A tryptophan on a helical face of the target, a DUF3850 domain-containing protein from Vibrionaceae, was the landmark of this site. Leucines and isoleucines lay nearby, interspersed with charged and polar side chains.

Target sequence: MNNFTLHEVKIQSVHFTEILAGRKTHEVRLNDRNYQVGDCLNLKEIDDNGDYTGQEMNSQITHVLEGGQYGLAEGWCVLSLANTTPMQGIRLIGYLRDRLQENCDCTEAAYPLIEKAGCTTDDAKRTVEAGRCWVDEANHFLKKIGEGVA

Starting binder: GRRFLRFFLSFFIFLEVQRQVADFLREIGFDDEEIDRFLSKILATMASQLEIVIGLSDKEEVKEFLREIRREYNLDSESSRFINEIERALS

In silico complex, binder last:
């Protein structure tokens, strides 16, 4: 049985995006949680107001660089994070699906504003119809990926 | 404001990660035509929705948001080129 700890932490949207894009592979944190190699970091995205966006991801800690060296203050650490290709791929498809669904909801909510501006909603409705179909297609891909050996 | 930030971040994130999604689907056995259709349609849909949001937004607010994005993110050349195209369209 795996006894590793799951650490829930907040992350600003800009940093969440950099990890999601694969450019950022680390976190700099005060080590008040005794982070250990093998522990899981659950990154919950927050906006500029500190409110959760509803997006999150998990990454395993692969290395802990303790502070008191290289200009990193005592008590702080740098956490290296794993990002395997299958885990990243499933995460990215789910993220795109959720963003597309939200975009469709927001576009649909804008119909009264488009009408108030004197414009037809035909193009907006077309994008929502298409977007919801591609949400379904993304779910189809995720289901096929989950089909495997028990 | 904050409304078009959500639309733009969705599109920006898609641009940043679409190659990784394509690579993953290829690795697990989906064919290129299926992958390209899926990704190009999502991109086209999000781009159309972004155009709608920009059309409903104040030009100067959009420009200020784009300056914030340039300051806050490590943009690759494709993302930078996309932002340049938006800025040119607003001039």
């Amino acid at each position: 049985m795996n006894n590793f700890t799951l650490h829930e932490v907040k992350i600003q949207s800009v940093h969440f995006t950099e990890i999601l894009a694969g450019r950022k592979t680390h976190e700099v944190r005060l080590n008040d949680r005794n982070y250990q190699v093998g522990d899981c970091l659950n990154l919950k995205e927050i906006d500029d107001n500190g409110d959760y966006t509803g997006q999150e991801m998990n990454s395993q800690i692969t290395h802990v660089l303790e502070g008191g060296q290289y200009g990193l203050a005592e008590g702080w650490c740098v956490l290296s994070l794993a990002n395997t290709t299958p885990m990243q791929g499933i995460r990215l498809i789910g993220y795109l699906r959720d963003r597309l669904q939200e975009n469709c909801d927001c576009t649909e909510a804008a119909y009264p504003l488009i009408e108030k501006a004197g414009c037809t909603t035909d193009d907006a409705k077309r994008t929502v119809e298409a977007g919801r179909c591609w949400v379904d297609e993304a779910n189809h891909f995720l289901k096929k990926i989950g089909e495997g050996v028990a | 404001g904050r409304r078009f930030l959500r639309f733009f971040l969705s599109f920006f994130i898609f641009l940043e990660v679409q190659r990784q999604v394509a690579d993953f689907l290829r690795e697990i056995g989906f064919d290129d035509e299926e992958i390209d259709r899926f990704l190009s349609k999502i991109l086209a849909t999000m781009a159309s929705q972004l155009e709608i949001v920009i059309g409903l937004s104040d030009k100067e607010e959009v420009k200020e948001f784009l300056r914030e994005i340039r300051r806050e993110y490590n943009l690759d050349s494709e993302s930078s080129r996309f932002i340049n195209e938006i800025e040119r369209a607003l001039s």

Nothing was measured in a lab: structures and outcomes alike were computed. Each step made substitutions in the parent, the best binder up to that point.

## Step 1: F14L and V21L

In the binder's first helix, Phe14 rested on target Leu96 and Val21 on target Leu92. With F14L and V21L in place, the binder was predicted to bind far worse. No reliable complex emerged, so the shrunken ring position and the enlarged valine position both remained suspects.

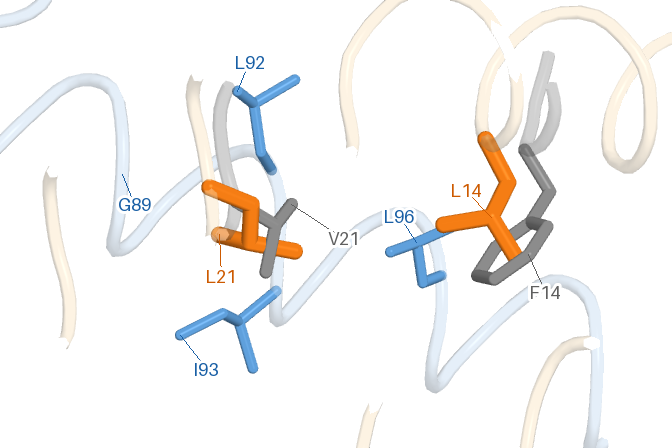
F14L and V21L near target Leu92, Ile93 and Leu96, with old side chains gray, new ones orange and target residues blue. Each close-up shows one of several predicted models, with close polar atoms joined by dashes; the text goes by what most predictions agree on, which may be fewer bonds.

## Step 2: S10D

Binder Ser10, in the first helix, lay against target Arg99 and hydrogen-bonded to target Asn103. S10D gave a better predicted binder and was carried forward. Aspartate kept both contacts and added a salt bridge to Arg99, the likely source of the gain. Binder Arg6 also switched from target Glu102 to target Glu45 and Tyr95.

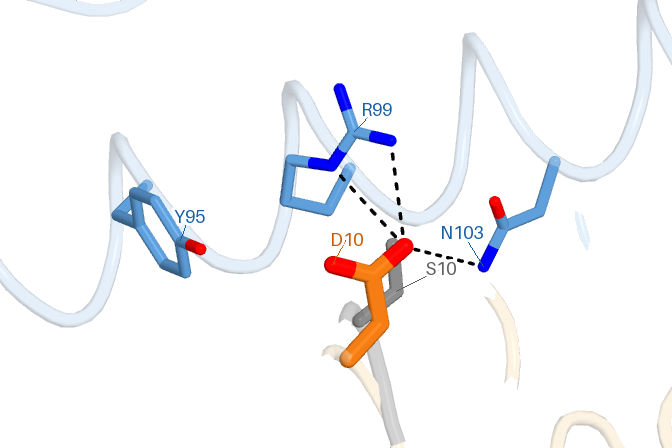
S10D beside target Tyr95, Arg99 and Asn103.

## Step 3: D10A

D10A removed the carboxylate that engaged target Arg99 and Asn103. The modelled interaction lost a great deal of strength against the parent, and the binder had no dependable placement. Alanine can form neither the salt bridge nor the side-chain hydrogen bond, which probably explained the loss.

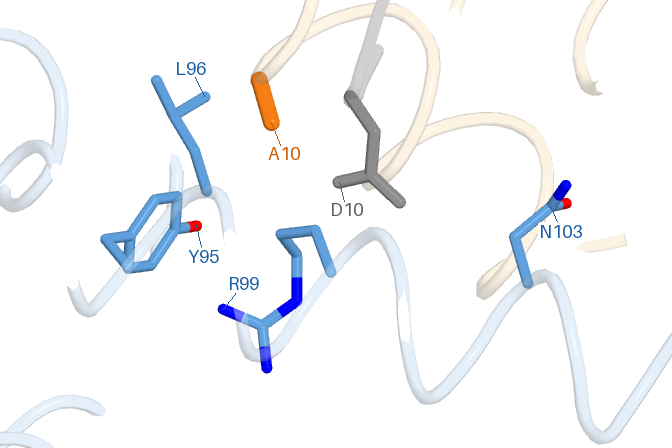
D10A with target Tyr95, Leu96, Arg99 and Asn103.

## Step 4: R6I and F14W

Binder Arg6 paired with target Glu45 and hydrogen-bonded to target Tyr95, while binder Phe14 touched target Leu96. With R6I and F14W, the binder was expected to hold much more loosely. Trp14 still met Leu96, but Ile6 only grazed target Arg99 and Asn103. Losing arginine's polar links was a plausible cause, though the larger ring could have contributed.

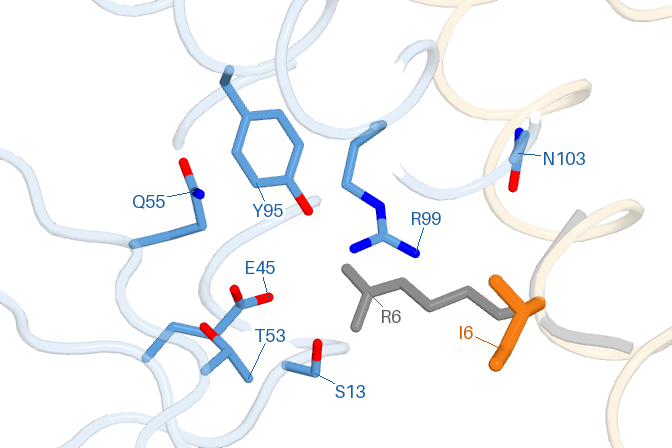
R6I among target Glu45, Tyr95, Arg99 and Asn103.

## Step 5: D10E

D10E lengthened the binder's acid facing target Arg99 and Asn103 by one carbon. Predicted affinity was severely compromised, and no trustworthy arrangement was found. Since the charge was unchanged and serine had been workable, the position seemed to need a short polar side chain.

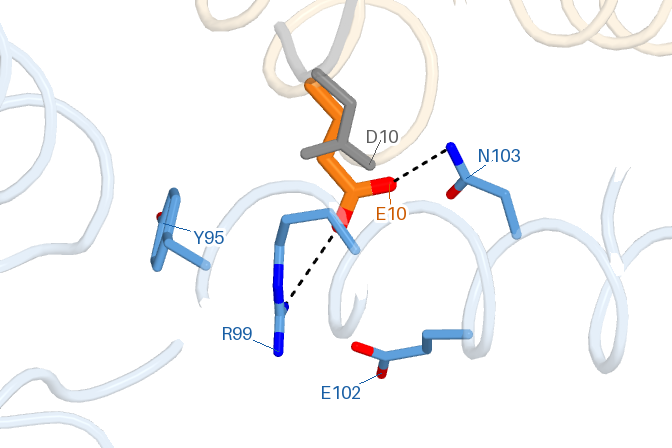
D10E near target Arg99, Glu102 and Asn103.

## Step 6: R3K and F14R

Binder Arg3 formed a salt bridge with target Glu102 and touched target Cys106; binder Phe14 met target Leu96. With R3K and F14R in place, computed binding was far worse. The new contacts were uncertain. Putting a charge against leucine looked costlier than exchanging two basic residues, but the substitutions were not separated.

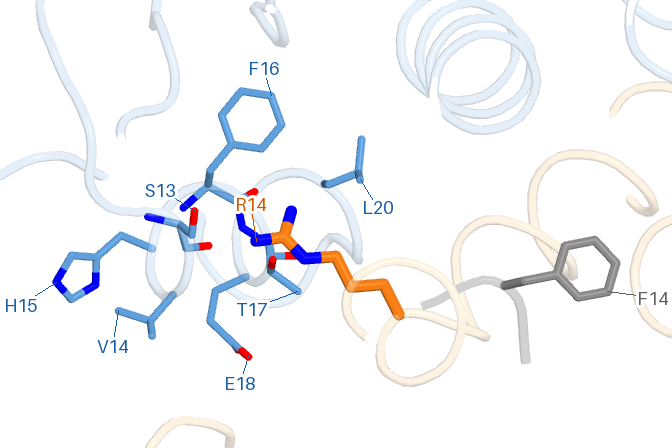
F14R, with the variant laid onto the parent's pose, and target Ser13, Phe16, Thr17 and Leu20.

## Step 7: G29M and I52A

Gly29, in a binder loop, had no lasting target contact, while Ile52 in the second helix leaned on target Ala124. G29M with I52A made a much worse predicted binder, without a convincing docked structure. Either lost nonpolar contact or reduced loop flexibility could have been responsible.

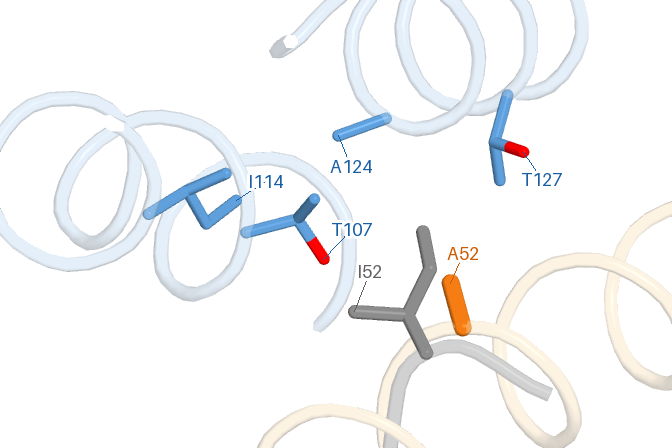
I52A with target Thr107, Ile114, Ala124 and Thr127.

## Step 8: N74R

Binder loop residue Asn74 made a backbone hydrogen bond to target Arg23. The N74R variant roughly kept the parent's modelled strength and was not adopted. The new arginine lay against Arg23, where added packing may have offset repulsion between like charges.

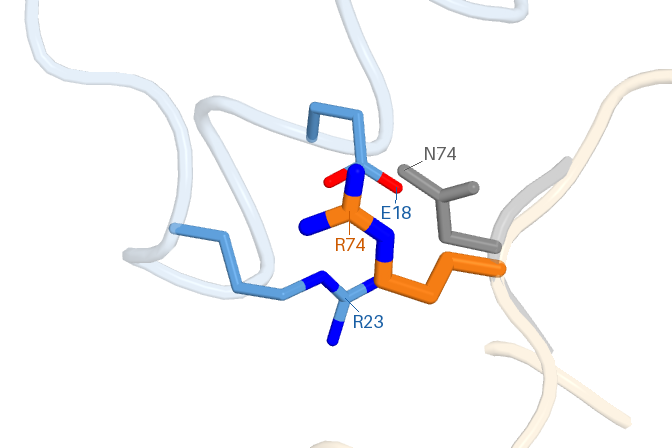
N74R beside target Glu18 and Arg23.

## Step 9: R3N and F24W

Binder Arg3 paired with target Glu102, and Phe24, further along the first helix, covered a target patch including Pro86, Ile90 and Ile93. R3N with F24W was predicted to bind far more loosely. Trp24 covered the same patch, whereas Asn3 lost the salt bridge and binder Arg6 left target Glu45 and Tyr95. Disturbed charge pairing or the bulkier ring might have caused the drop.

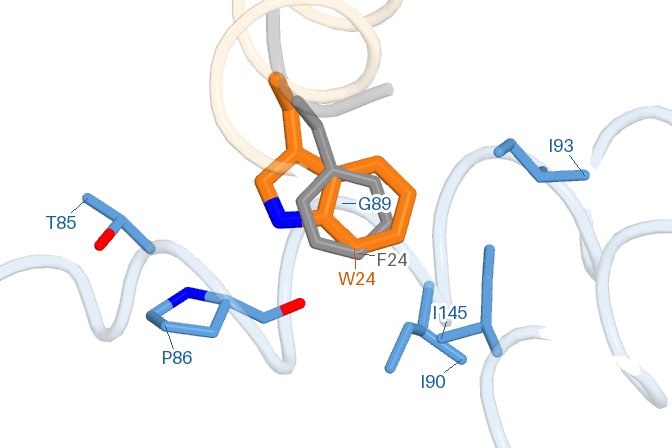
F24W against target Pro86, Gly89, Ile90, Ile93 and Ile145.

## Step 10: R3H and T45L

Binder Arg3 contacted target Glu102 and Cys106, and Thr45 in the second helix hydrogen-bonded to target Trp134. Predicted affinity for R3H with T45L was essentially unaltered, so the parent stayed. His3 made only glancing contacts, while Leu45 nestled against target Leu100, Ala130, Gly131 and Trp134. New hydrophobic packing perhaps balanced the lost polar bonds.

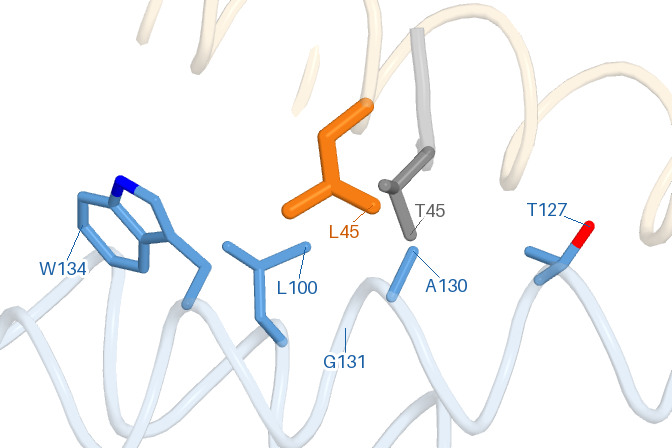
T45L among target Leu100, Ala130, Gly131 and Trp134.

## Step 11: F7M and M46F

Binder Phe7 lay on target Asn103 and Cys106, while Met46 in the second helix scarcely reached target Leu100. With F7M and M46F in place, the binder was predicted to bind better, and both were kept. Met7 retained Asn103, and Phe46 settled on target Leu96 and Leu100. The ring plausibly filled that leucine surface more fully, although neither substitution was tested alone.

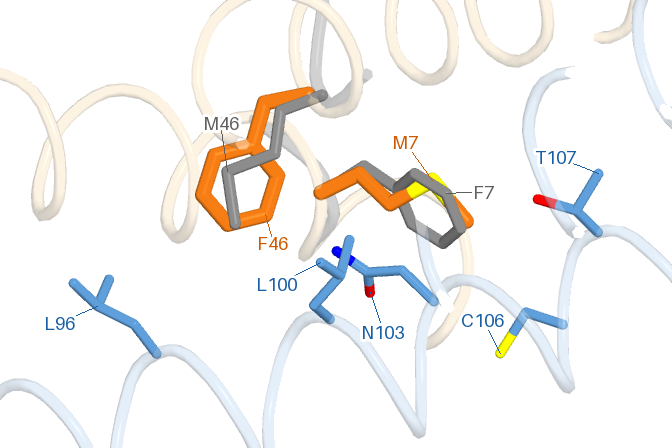
F7M and M46F with target Leu96, Leu100, Asn103 and Cys106.

## Step 12: R19D and K41R

Binder Arg19 had no regular target partner; Lys41 in the second helix lay on target Trp134 and paired with target Glu137. R19D with K41R brought no appreciable change in computed binding and was set aside. Asp19 remained uninvolved and Arg41 reproduced lysine's contacts, consistent with either long basic residue serving there.

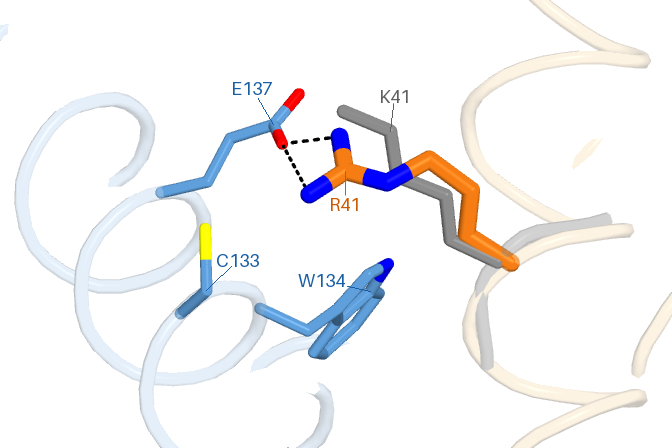
K41R beside target Cys133, Trp134 and Glu137.

## Step 13: I52N and N74P

Binder Ile52 touched target Ala124, and binder Asn74 met target Glu18 and Arg23. With I52N and N74P, the modelled interaction became far weaker than the parent's, and its geometry was unresolved. A polar amide may have suited the nonpolar contact poorly, or proline may have distorted the loop.

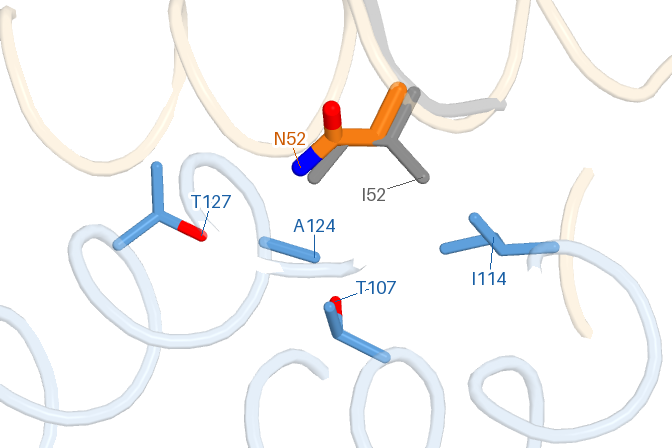
I52N near target Thr107, Ile114, Ala124 and Thr127.

## Step 14: I42L and L56F

In the binder's second helix, Ile42 contacted target Leu100 and Trp134, and Leu56 contacted target Leu113 and Ile114. I42L with L56F was expected to bind about as tightly as the parent, which was retained. Both positions kept their partners, and Leu42 also reached target Leu96. These surfaces apparently accepted more than one hydrophobic shape.

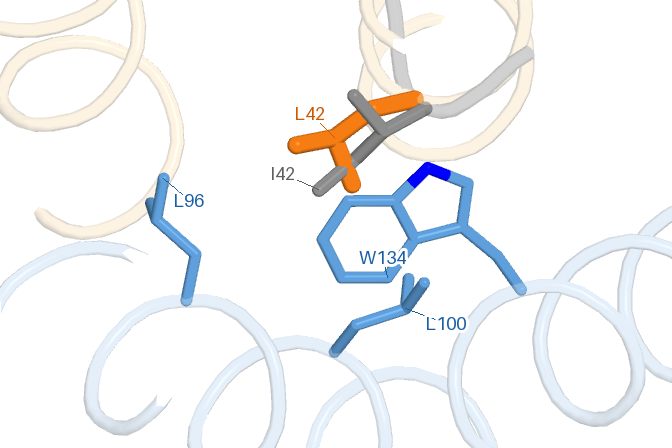
I42L with target Leu96, Leu100 and Trp134.

## Step 15: R2Y and R6T

Binder Arg2 had no persistent contact in this parent, whereas binder Arg6 engaged target Glu45, Tyr95 and Arg99. Predicted affinity for R2Y with R6T was heavily compromised. Tyr2 found no partner, and Thr6 merely brushed Arg99. As in step 4, this suggested a need for arginine's reach and charge at position 6, without isolating it.

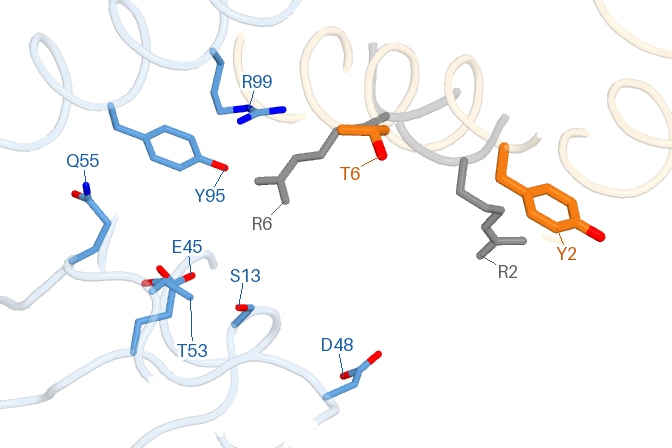
R2Y and R6T with target Glu45, Asp48, Tyr95 and Arg99.

## Step 16: K41R and Q49L

Binder Lys41 met target Trp134 and Glu137. Gln49, on the same helix, hydrogen-bonded to target Asn103 and touched target Thr127. With K41R and Q49L in place, predicted binding improved, and the variant became the parent. Arg41 kept lysine's partners; Leu49 gave up the hydrogen bond but fitted against target Asn103, Thr107 and Thr127. Step 12 made leucine's packing the likelier cause, though K41R had not been alone there either.

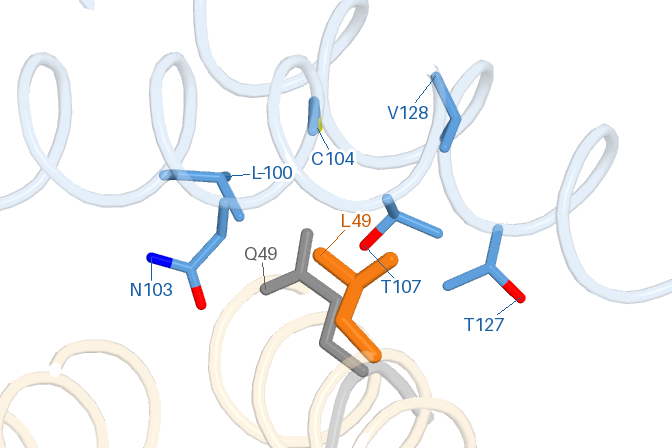
Q49L among target Asn103, Thr107 and Thr127.

## Step 17: D10E and E68F

Binder Asp10 engaged target Arg99 and Asn103, while Glu68 in the third helix sat near the like-charged target Asp48. D10E with E68F gave a far worse predicted binder. Phe68 made no stable contact. Glu10 kept the salt bridge but lost the hydrogen bond to Asn103 and approached target Glu102, supporting the idea from step 5 that glutamate was too long.

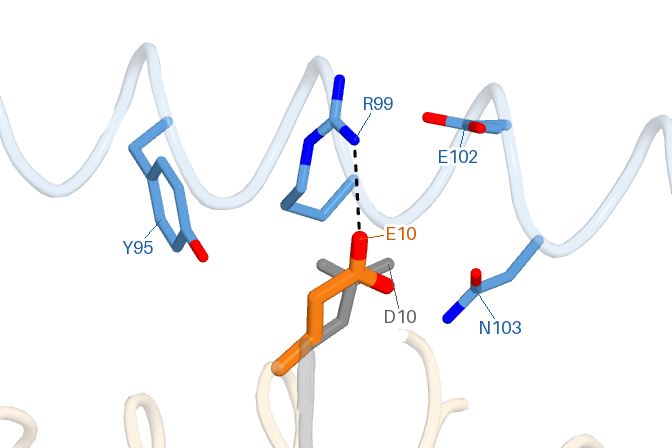
D10E beside target Tyr95, Arg99, Glu102 and Asn103.

## Step 18: I28Y and I52F

Ile28, ending the binder's first helix, touched target Phe141, and binder Ile52 touched target Thr107 and Ala124. With I28Y and I52F, the computed interaction lost strength against the parent. Tyr28 hydrogen-bonded to the target backbone at Ile145 and Gly148, and Phe52 met target Asp123, Ala124 and Thr127. Binder positions 24 and 28 both lost Phe141, so the larger rings may have displaced useful packing.

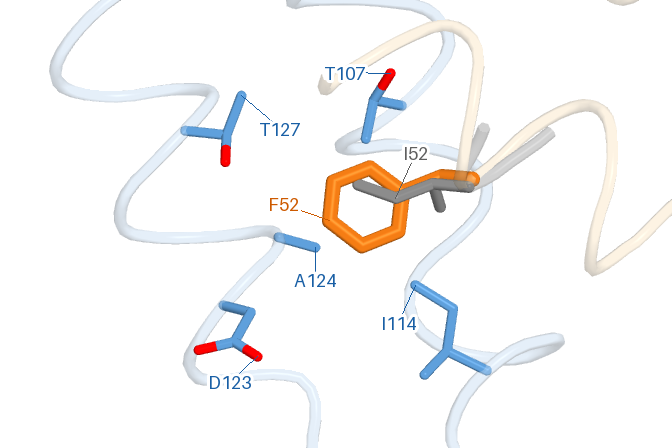
I52F near target Thr107, Asp123, Ala124 and Thr127.

## The resulting design

The best design came from step 16 and carried F7M, S10D, K41R, M46F and Q49L. It was predicted to bind far better than the start, with a confidently modelled interface.

Final binder: GRRFLRMFLDFFIFLEVQRQVADFLREIGFDDEEIDRFLSRILATFASLLEIVIGLSDKEEVKEFLREIRREYNLDSESSRFINEIERALS

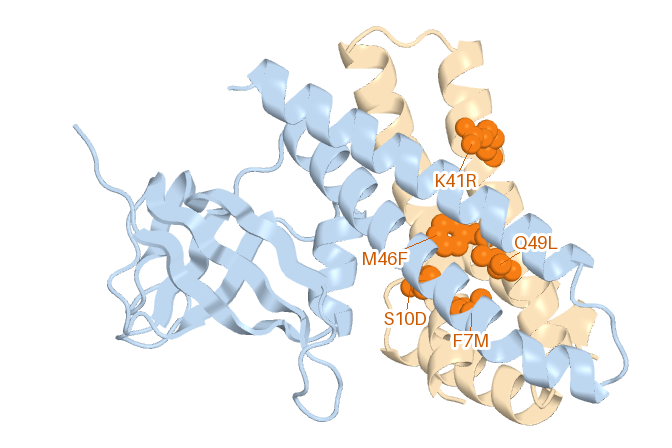
The final complex, with the target pale blue, the binder pale orange and side chains that differ from the start as orange spheres.

## What the target wanted

The predictions favored a short acid at binder position 10, facing target Arg99 and Asn103; this was the only gain traced to a single substitution. They also appeared to favor arginine at 6 for target Glu45 and Tyr95 and, less certainly, at 3 for target Glu102. Lysine or arginine at 41 suited target Trp134 and Glu137.

Much of the remaining favored interface was hydrophobic: binder Phe14 and Phe46 on target Leu96 and Leu100 respectively, binder Phe24 on the patch around target Ile90, and aliphatic side chains at binder positions 28, 42, 49 and 52.

The predictions argued clearly against alanine or glutamate at 10. On the weaker evidence of paired substitutions, they also discouraged replacing binder Arg6, Phe14 or Ile52, and enlarging positions 24 or 28.